# Nanobody design review: a Desulfonatronum anti-sigma regulatory factor

The nanobody covers a patch where a strand runs beside a helix on its target, an anti-sigma regulatory factor (Ser/Thr protein kinase) from Desulfonatronum. Hydrophobic side chains lie between the two elements, with polar and charged groups around them.

Target sequence: MRQNNPPGFDRLSLPAEYSSLDTFQEFVQERAESAGLPPSAYLKIVMVQEEVLLNIFKNAYPPERQGLVELACGQQEDGQGFLVRYTDQGRPFDPLSAPPPDVTLDIDDREEGGLGILLMKKMSRSQHYQREGDSNILELVFDP

Starting nanobody: EVQLVESGGGLVQAGGSLRLSCVASGIDVRRAGLAWYRQPPGNERDWVATIYKKHIFYADSVKGRFTVSRDNAKNTLYLQMNSLEPEDTATYYCWDFNNDIWGQGTLVTVSS

Predicted complex (target, then binder):
Amino acid sequence: MRQNNPPGFDRLSLPAEYSSLDTFQEFVQERAESAGLPPSAYLKIVMVQEEVLLNIFKNAYPPERQGLVELACGQQEDGQGFLVRYTDQGRPFDPLSAPPPDVTLDIDDREEGGLGILLMKKMSRSQHYQREGDSNILELVFDP
Amino acid sequence: EVQLVESGGGLVQAGGSLRLSCVASGIDVRRAGLAWYRQPPGNERDWVATIYKKHIFYADSVKGRFTVSRDNAKNTLYLQMNSLEPEDTATYYCWDFNNDIWGQGTLVTVSS
């Protein structure tokens, strides 16, 4: 049953596997372009989405369980920005809860632990995670 | 306005084959995101396959046995099912992601 879909938003569900990445990227880019976002805006979405999806592909499901990721996206009304929502039925996992980078560490150590979260916070206007029933839901909003 | 109608189900012995059809109206199967799902008796719907443009993805349980294809002239999505097993017994549904429209389903029974 459709419960959390924003009005007028398109959706695509694919396996939580690396082979799905390019198809999700094509899907979101086409929708952002159709909504009138310039390249400076939709490239942020593509960059952030790669990190989000690779994290879900790696962490959401155990290797023996083939799970799905649903992507929903669209331009919100009244200047509220372009919404991208990721839903999976994997183990509870909040991608926003990793610790911030420790700038006192060696450069290699600092760069490894926090880049995905940093990109989400720097490139999107807002980020919201919730666990609803058996679903992880991550919503990102991007400005034009 | 958007409608999906499945057909081609029936009774088949294990090891056999069936081809299911999903005739679409109100959307263009070349551009739509469409999926096959199945619901075994007494269980929840399970994902079988997704097609979006040239991209096709299969559940591990059917990979190598099932094939999705399209007939663009008939605006129809197909599911070719080979090497059927009793565990494939289910009602098979076609689903349109964008419009959240399901067909009424077609029953496949695989006897041992």
């Amino acid at each position: 049953m459709r419960q959390n879909n924003p009005p007028g938003f398109d959706r695509l569900s694919l396996p939580a596997e690396y082979s799905s990445l390019d198809t999700f990227q094509e899907f979101v880019q086409e929708r952002a372009e159709s909504a009138g976002l310039p390249p400076s805006a939709y490239l942020k979405i593509v960059m952030v989405q790669e990190e989000v999806l690779l994290n879900i592909f790696k962490n959401a499901y155990p290797p023996e369980r083939q799970g799905l990721v649903e992507l929903a996206c669209g331009q919100q009304e009244d200047g509220q920005g372009f919404l991208v929502r990721y839903t999976d039925q994997g183990r509870p996992f909040d991608p926003l809860s990793a610790p911030p980078p420790d700038v006192t560490l060696d450069i290699d150590d600092r760069e490894e632990g926090g880049l995905g979260i940093l990109l989400m916070k720097k490139m999107s206007r807002s980020q919201h995670y919730q666990r609803e029933g058996d679903s992880n839901i991550l919503e990102l909003v991007f400005d034009p | 306005e958007v409608q999906l109608v499945e057909s081609g189900g029936g009774l088949v012995q294990a090891g056999g084959s069936l081809r299911l059809s999903c005739v679409a109206s109100g959307i263009d199967v070349r551009r739509a995101g469409l999926a096959w799902y199945r619901q075994p008796p007494g269980n929840e719907r399970d994902w079988v396959a997704t097609i979006y443009k040239k991209h096709i993805f299969y559940a591990d349980s059917v990979k190598g046995r099932f094939t999705v294809s399209r007939d663009n002239a008939k605006n129809t999505l197909y599911l070719q099912m080979n090497s059927l097993e009793p565990e494939d017994t289910a009602t098979y549904y076609c689903w349109d992601f964008n419009n959240d429209i399901w067909g009424q389903g077609t029953l496949v029974t695989v006897s041992s």

Numbering is sequential along each chain rather than by an antibody scheme. CDR2 spans the target's strand and helix, CDR3 follows the strand from Asp10 to Ser13, and the framework reaches target Pro15, Gln66 and Leu68. All structures and binding effects here are computed predictions, with none measured in a laboratory. Each candidate makes one swap in the working design, the best nanobody so far.

## H55L

His55 in CDR2 hydrogen-bonds to target Thr23 and Glu26. Leucine is predicted to be severely damaging. The candidate cannot be placed reliably, plausibly because leucine offers the helix no polar partner.

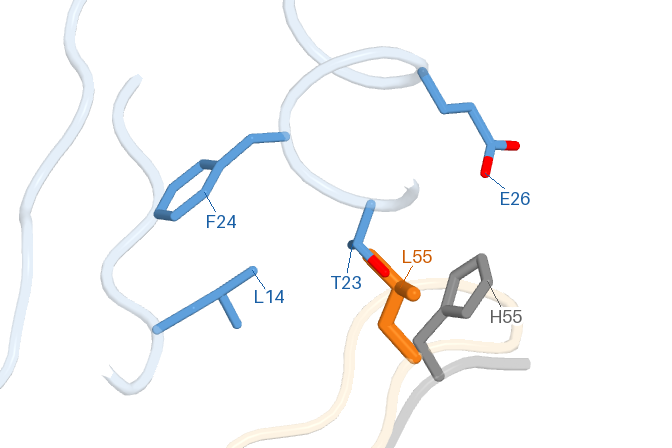
H55L is overlaid on the earlier pose near target Thr23 and Glu26, with the old side chain gray, the new one orange and target residues blue. Each close-up shows one of several predicted models, with close polar atoms joined by dashes; the text goes by what most predictions agree on, which may be fewer bonds.

## A59H

CDR2's Ala59 only grazes target Gln66. Histidine is predicted to be tolerated but is not adopted. It makes the same marginal contact, although binder Thr50 loses its hydrogen bond to the target's Ser13 backbone.

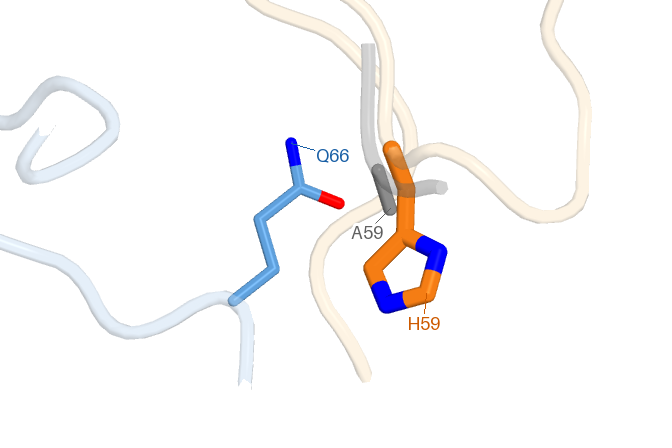
A59H is shown beside target Gln66.

## D100N

Asp100 in CDR3 forms a salt bridge with target Arg11. Asparagine brings a large predicted loss. No dependable complex emerges, perhaps because the swap removes the ion pair and supplies nothing in exchange.

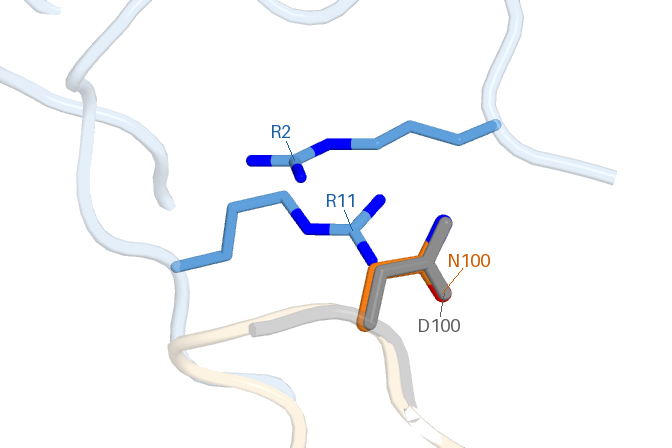
D100N is overlaid on the earlier pose near target Arg2 and Arg11.

## G33P

Gly33 in CDR1 has no consistent target contact. Proline is expected to enhance affinity and enters the working design. Its ring brushes target Arg11, Leu12 and Phe27, while binder Phe57 gains contact with target Ser19. Proline may stiffen the loop while fitting a small space.

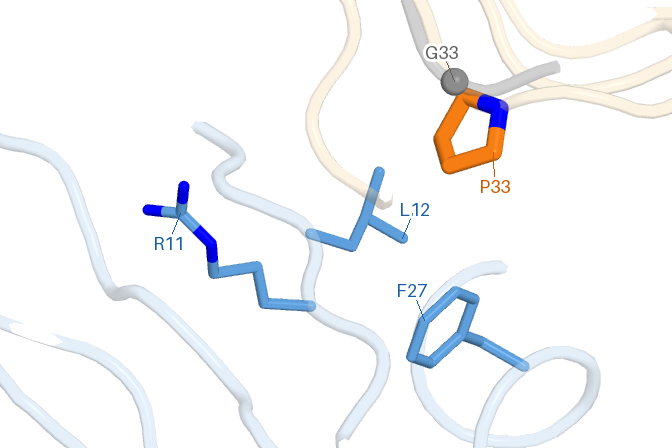
G33P is shown with target Arg11, Leu12 and Phe27.

## N98H

CDR3's Asn98 rests against target Asp10 and hydrogen-bonds to the backbone of target Arg11. With histidine, predicted binding is far weaker. The binding arrangement becomes uncertain, suggesting that the bulkier ring cannot reproduce the amide's fit along the strand.

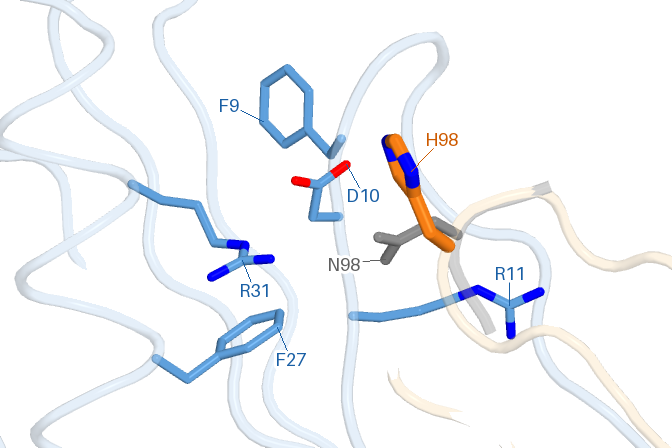
N98H is overlaid on the earlier pose near target Asp10 and Arg11.

## Y52N

Tyr52 in CDR2 lies against target Leu12, Thr23 and Phe27 and hydrogen-bonds to Glu30 and Arg31. Asparagine is expected to reduce affinity sharply. The candidate has no convincing placement, probably because a small polar group suits this hydrophobic patch poorly.

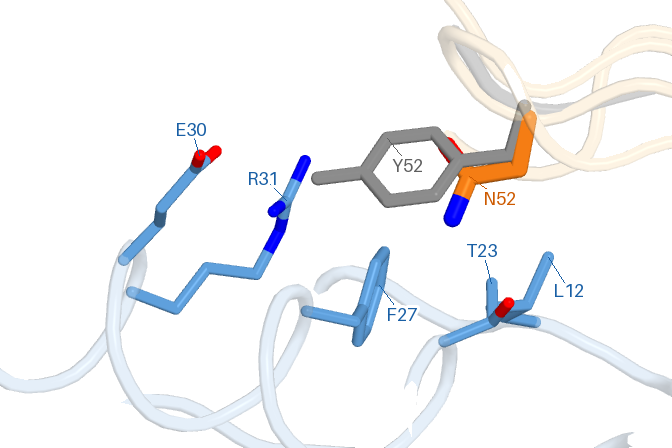
Y52N is overlaid on the earlier pose near target Leu12, Thr23 and Phe27.

## F57L

CDR2's Phe57 covers target Leu14, Pro15, Ser19, Ser20 and Thr23. Leucine causes a large predicted loss. No reliable interface remains, so hydrophobicity alone seems unable to replace a broad, flat ring.

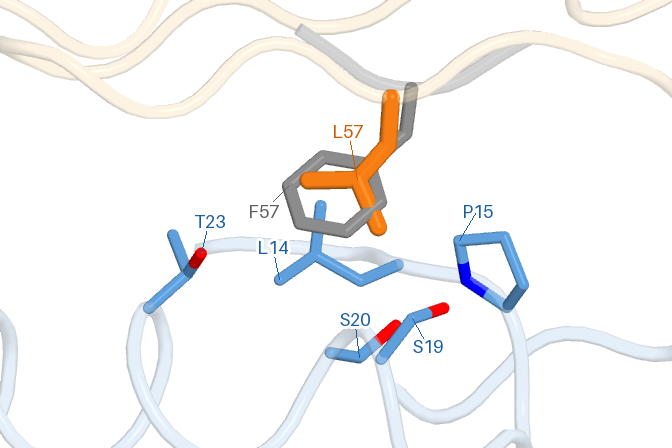
F57L is shown with target Leu14, Pro15 and Thr23.

## P33Y

Binder Pro33 lightly touches target Arg11, Leu12 and Phe27. Tyrosine is predicted to be highly damaging, so proline stays. The complex is poorly defined, most likely because the large ring crowds the interface.

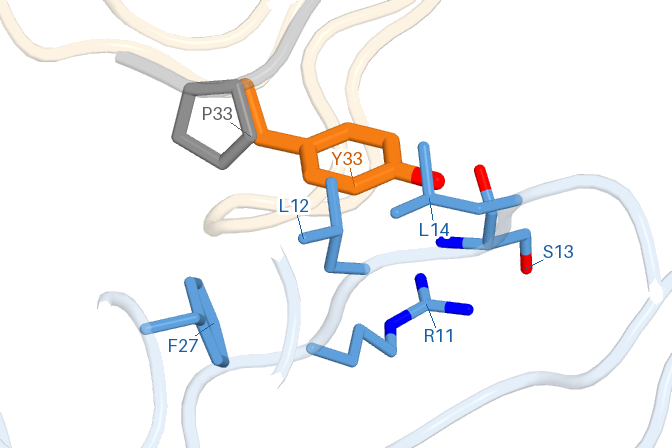
P33Y is overlaid on the earlier pose near target Arg11, Leu12 and Phe27.

## F57Y

This swap adds a hydroxyl to binder Phe57, which spans target Leu14, Pro15 and the start of the helix. Predicted binding is stronger, and Tyr57 joins Pro33 in the working design. Tyrosine keeps the ring's contacts and adds hydrogen bonds to target Thr23 and the Ser19 backbone, which probably explain the gain.

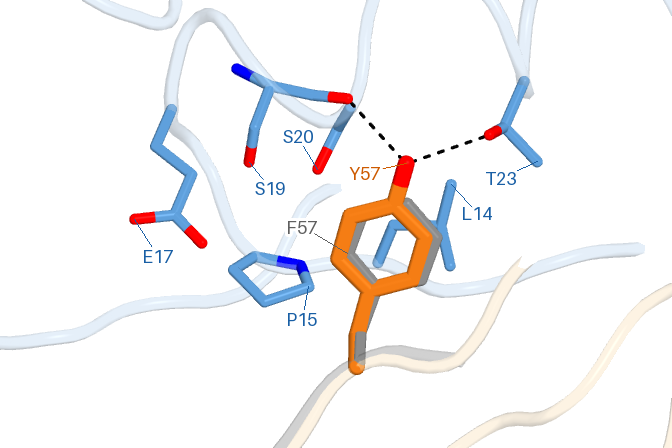
F57Y is shown with target Leu14, Pro15, Ser19 and Thr23.

## F97D

Phe97 in CDR3 lies along target Arg11, Leu12 and Ser13. Aspartate is predicted to be advantageous and is carried forward.

Asp97 hydrogen-bonds to the side chain and backbone of target Ser13, forms a salt bridge with Arg2, and bonds through its own backbone to Arg2 and Arg11. Binder Pro33 settles against target Leu12, and binder Asn98 adds a backbone hydrogen bond to target Arg11. Meanwhile, binder Thr50 loses its bond to target Ser13, and binder Asp100 trades target Arg11 for Arg2. Better polar pairing with the strand appears to outweigh any repulsion from nearby target Glu70.

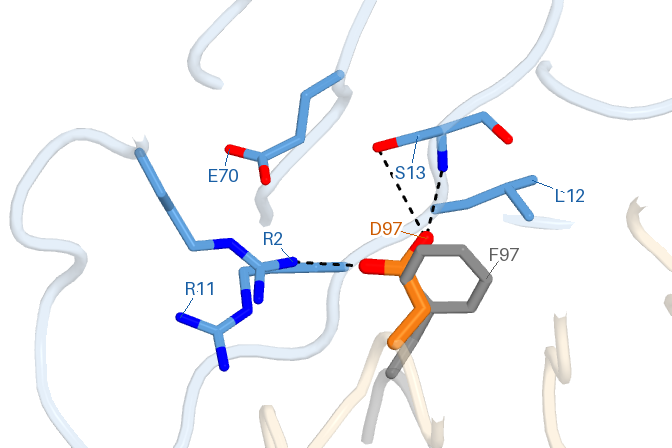
F97D is shown with target Arg2, Arg11, Ser13 and Glu70.

## P33L

Binder Pro33 now sits against target Leu12. Leucine makes predicted binding much weaker. As with tyrosine, no trustworthy placement results, consistent with a space too tight for larger side chains.

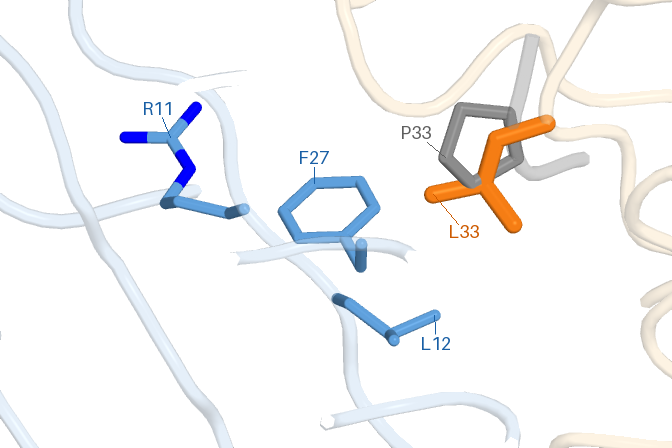
P33L is shown with target Arg11, Leu12 and Phe27.

## D100Y

Binder Asp100 pairs with target Arg2 in the working design. Tyrosine leaves predicted binding about level, so aspartate stays. Tyr100 contacts target Arg2, Arg11 and Glu70, hydrogen-bonding to the latter two, while binder Trp95 and Asp97 lose their hold on Arg2. The new contacts may offset those losses, making charge dispensable here, at least with Asp97 present.

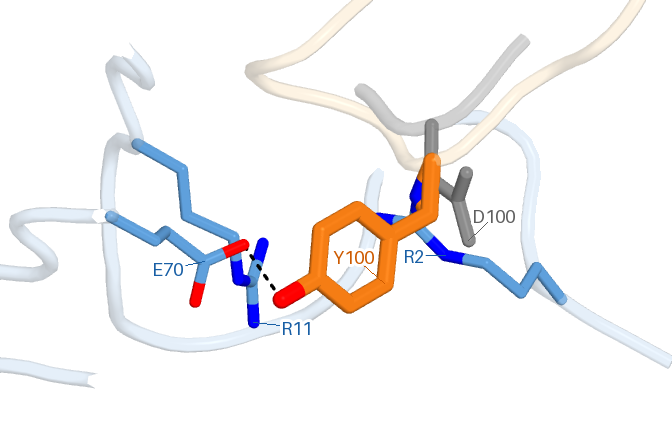
D100Y is shown with target Arg2, Arg11 and Glu70.

## Y58G

Tyr58 in CDR2 hydrogen-bonds to target Gln66 through its own backbone. Glycine is predicted to be tolerated but is not kept. It only skims Gln66, and binder Asp97 and Asp100 lose contacts with target Arg2, suggesting that neither those contacts nor the ring contribute much.

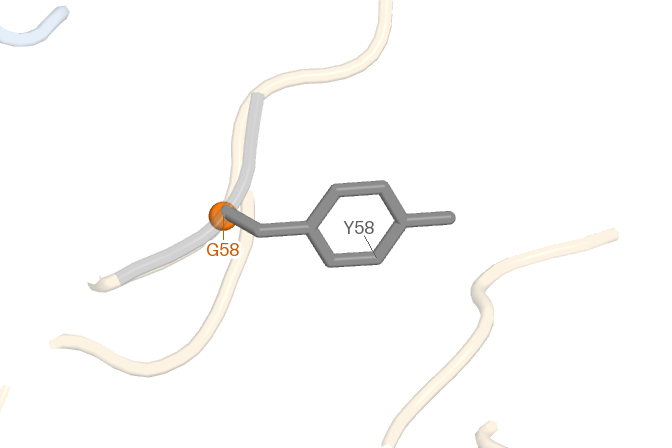
Y58G is shown with no target residue close enough to draw.

## R31S

The binder's Arg31, in CDR1, makes no lasting target contact. Expected affinity hardly changes with serine, and the working design stands. Serine also stays clear of the target, which likely explains the result, though binder Asp97 loses its backbone bond to target Arg11.

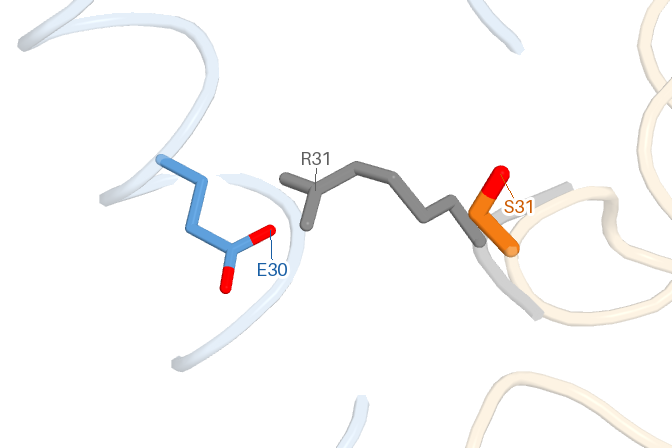
R31S is shown near target Glu30.

## Y57R

Binder Tyr57 covers the target from Leu14 and Pro15 to the helix, hydrogen-bonding to Ser19 and Thr23. Arginine is expected to reduce affinity greatly. It still reaches target Leu14 and Ser19 but gives up Pro15, Ser20 and Thr23, and other binder contacts with target Gln66 and Arg2 fall away. A flexible chain apparently cannot match the ring's coverage.

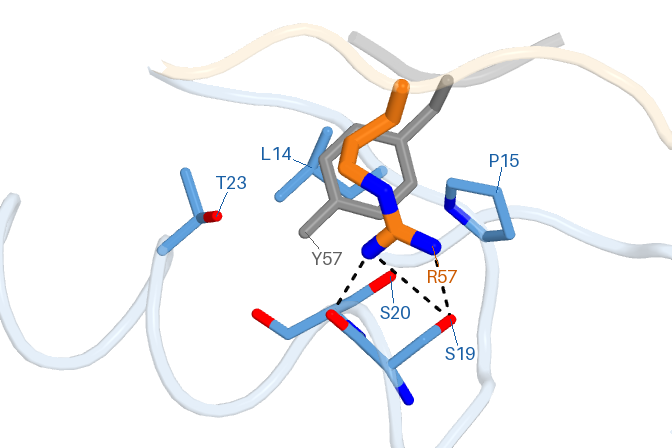
Y57R is shown with target Leu14, Pro15, Ser19 and Thr23.

## Y58F

Phenylalanine removes the hydroxyl from binder Tyr58, whose backbone bonds to target Gln66. There is no clear predicted gain or loss, and tyrosine remains. The hydrogen bond persists, presumably because it never involves the hydroxyl.

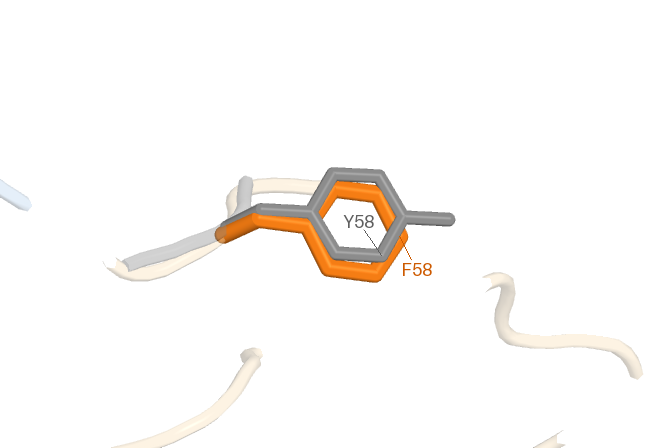
Y58F is shown without target residues, none being close enough.

## Y52V

Binder Tyr52 bridges target Leu12 and the helix at Thr23, Phe27, Glu30 and Arg31. Valine is predicted to be tolerated, without displacing the working design. It touches only target Leu12, and binder Lys53 loses its salt bridge with target Glu26. The contrast with asparagine suggests that nonpolar contact matters most, although Tyr57 and Asp97, absent from that earlier candidate, may cushion this swap.

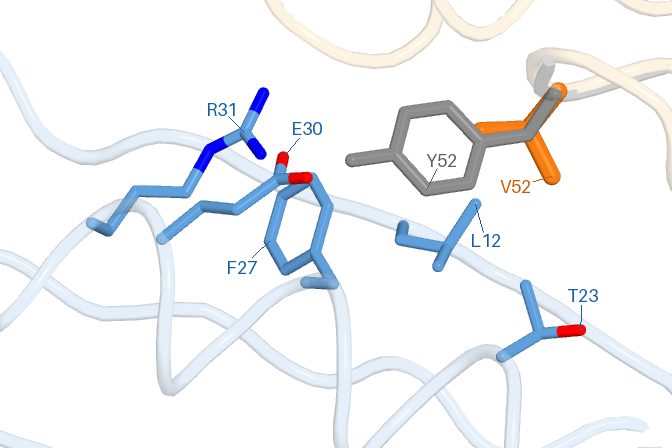
Y52V is shown with target Leu12, Thr23 and Phe27.

## D97H

Binder Asp97 engages target Arg2 and the strand from Arg11 to Ser13. With histidine, predicted binding is about the same, and aspartate is retained. His97 lies along the strand and keeps the hydrogen bond to the Ser13 backbone, while it and binder Trp95 lose target Arg2. That shared bond, which phenylalanine lacks, may matter more than the salt bridge.

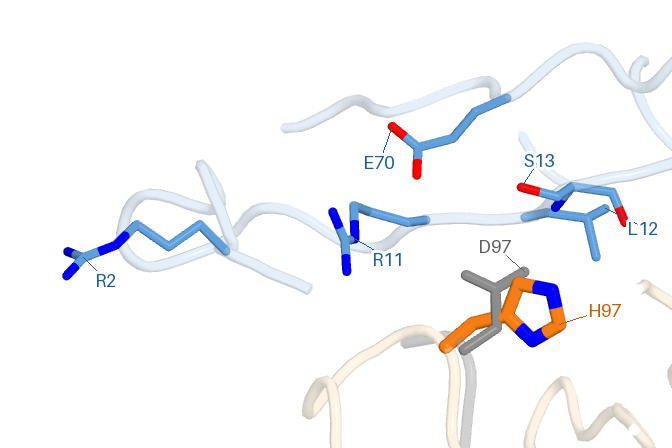
D97H is shown with target Arg2, Arg11, Leu12 and Ser13.

## G33P/F57Y/F97D

The best design overall carries G33P/F57Y/F97D. Its interface is modelled with confidence, and its predicted binding is far stronger than the starting nanobody's.

Final sequence: EVQLVESGGGLVQAGGSLRLSCVASGIDVRRAPLAWYRQPPGNERDWVATIYKKHIYYADSVKGRFTVSRDNAKNTLYLQMNSLEPEDTATYYCWDDNNDIWGQGTLVTVSS

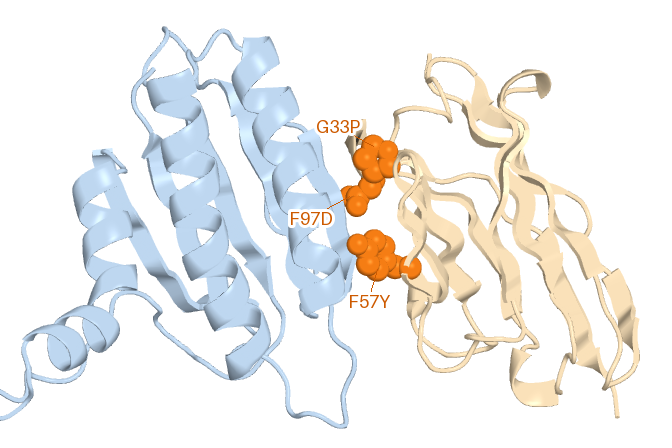
The final complex shows the target in pale blue, the binder in pale orange and the G33P/F57Y/F97D side chains as orange spheres.

## What this target wants from a binder

Along the helix, the predictions favor an aromatic ring at binder position 57, preferably tyrosine, and a hydrogen-bonding histidine at 55. Position 52 appears to need nonpolar surface against target Leu12, and compact proline does best at 33.

Along the strand, they favor asparagine at binder position 98 and a side chain at 97 that hydrogen-bonds to the target's Ser13 backbone. Position 100 accepts aspartate or tyrosine facing the target's arginines. Binder positions 31, 58 and 59 look permissive for the swaps tried.

The predictions argue against bulk at 33, leucine at 55, leucine or arginine at 57, histidine at 98, and asparagine at 52 or 100.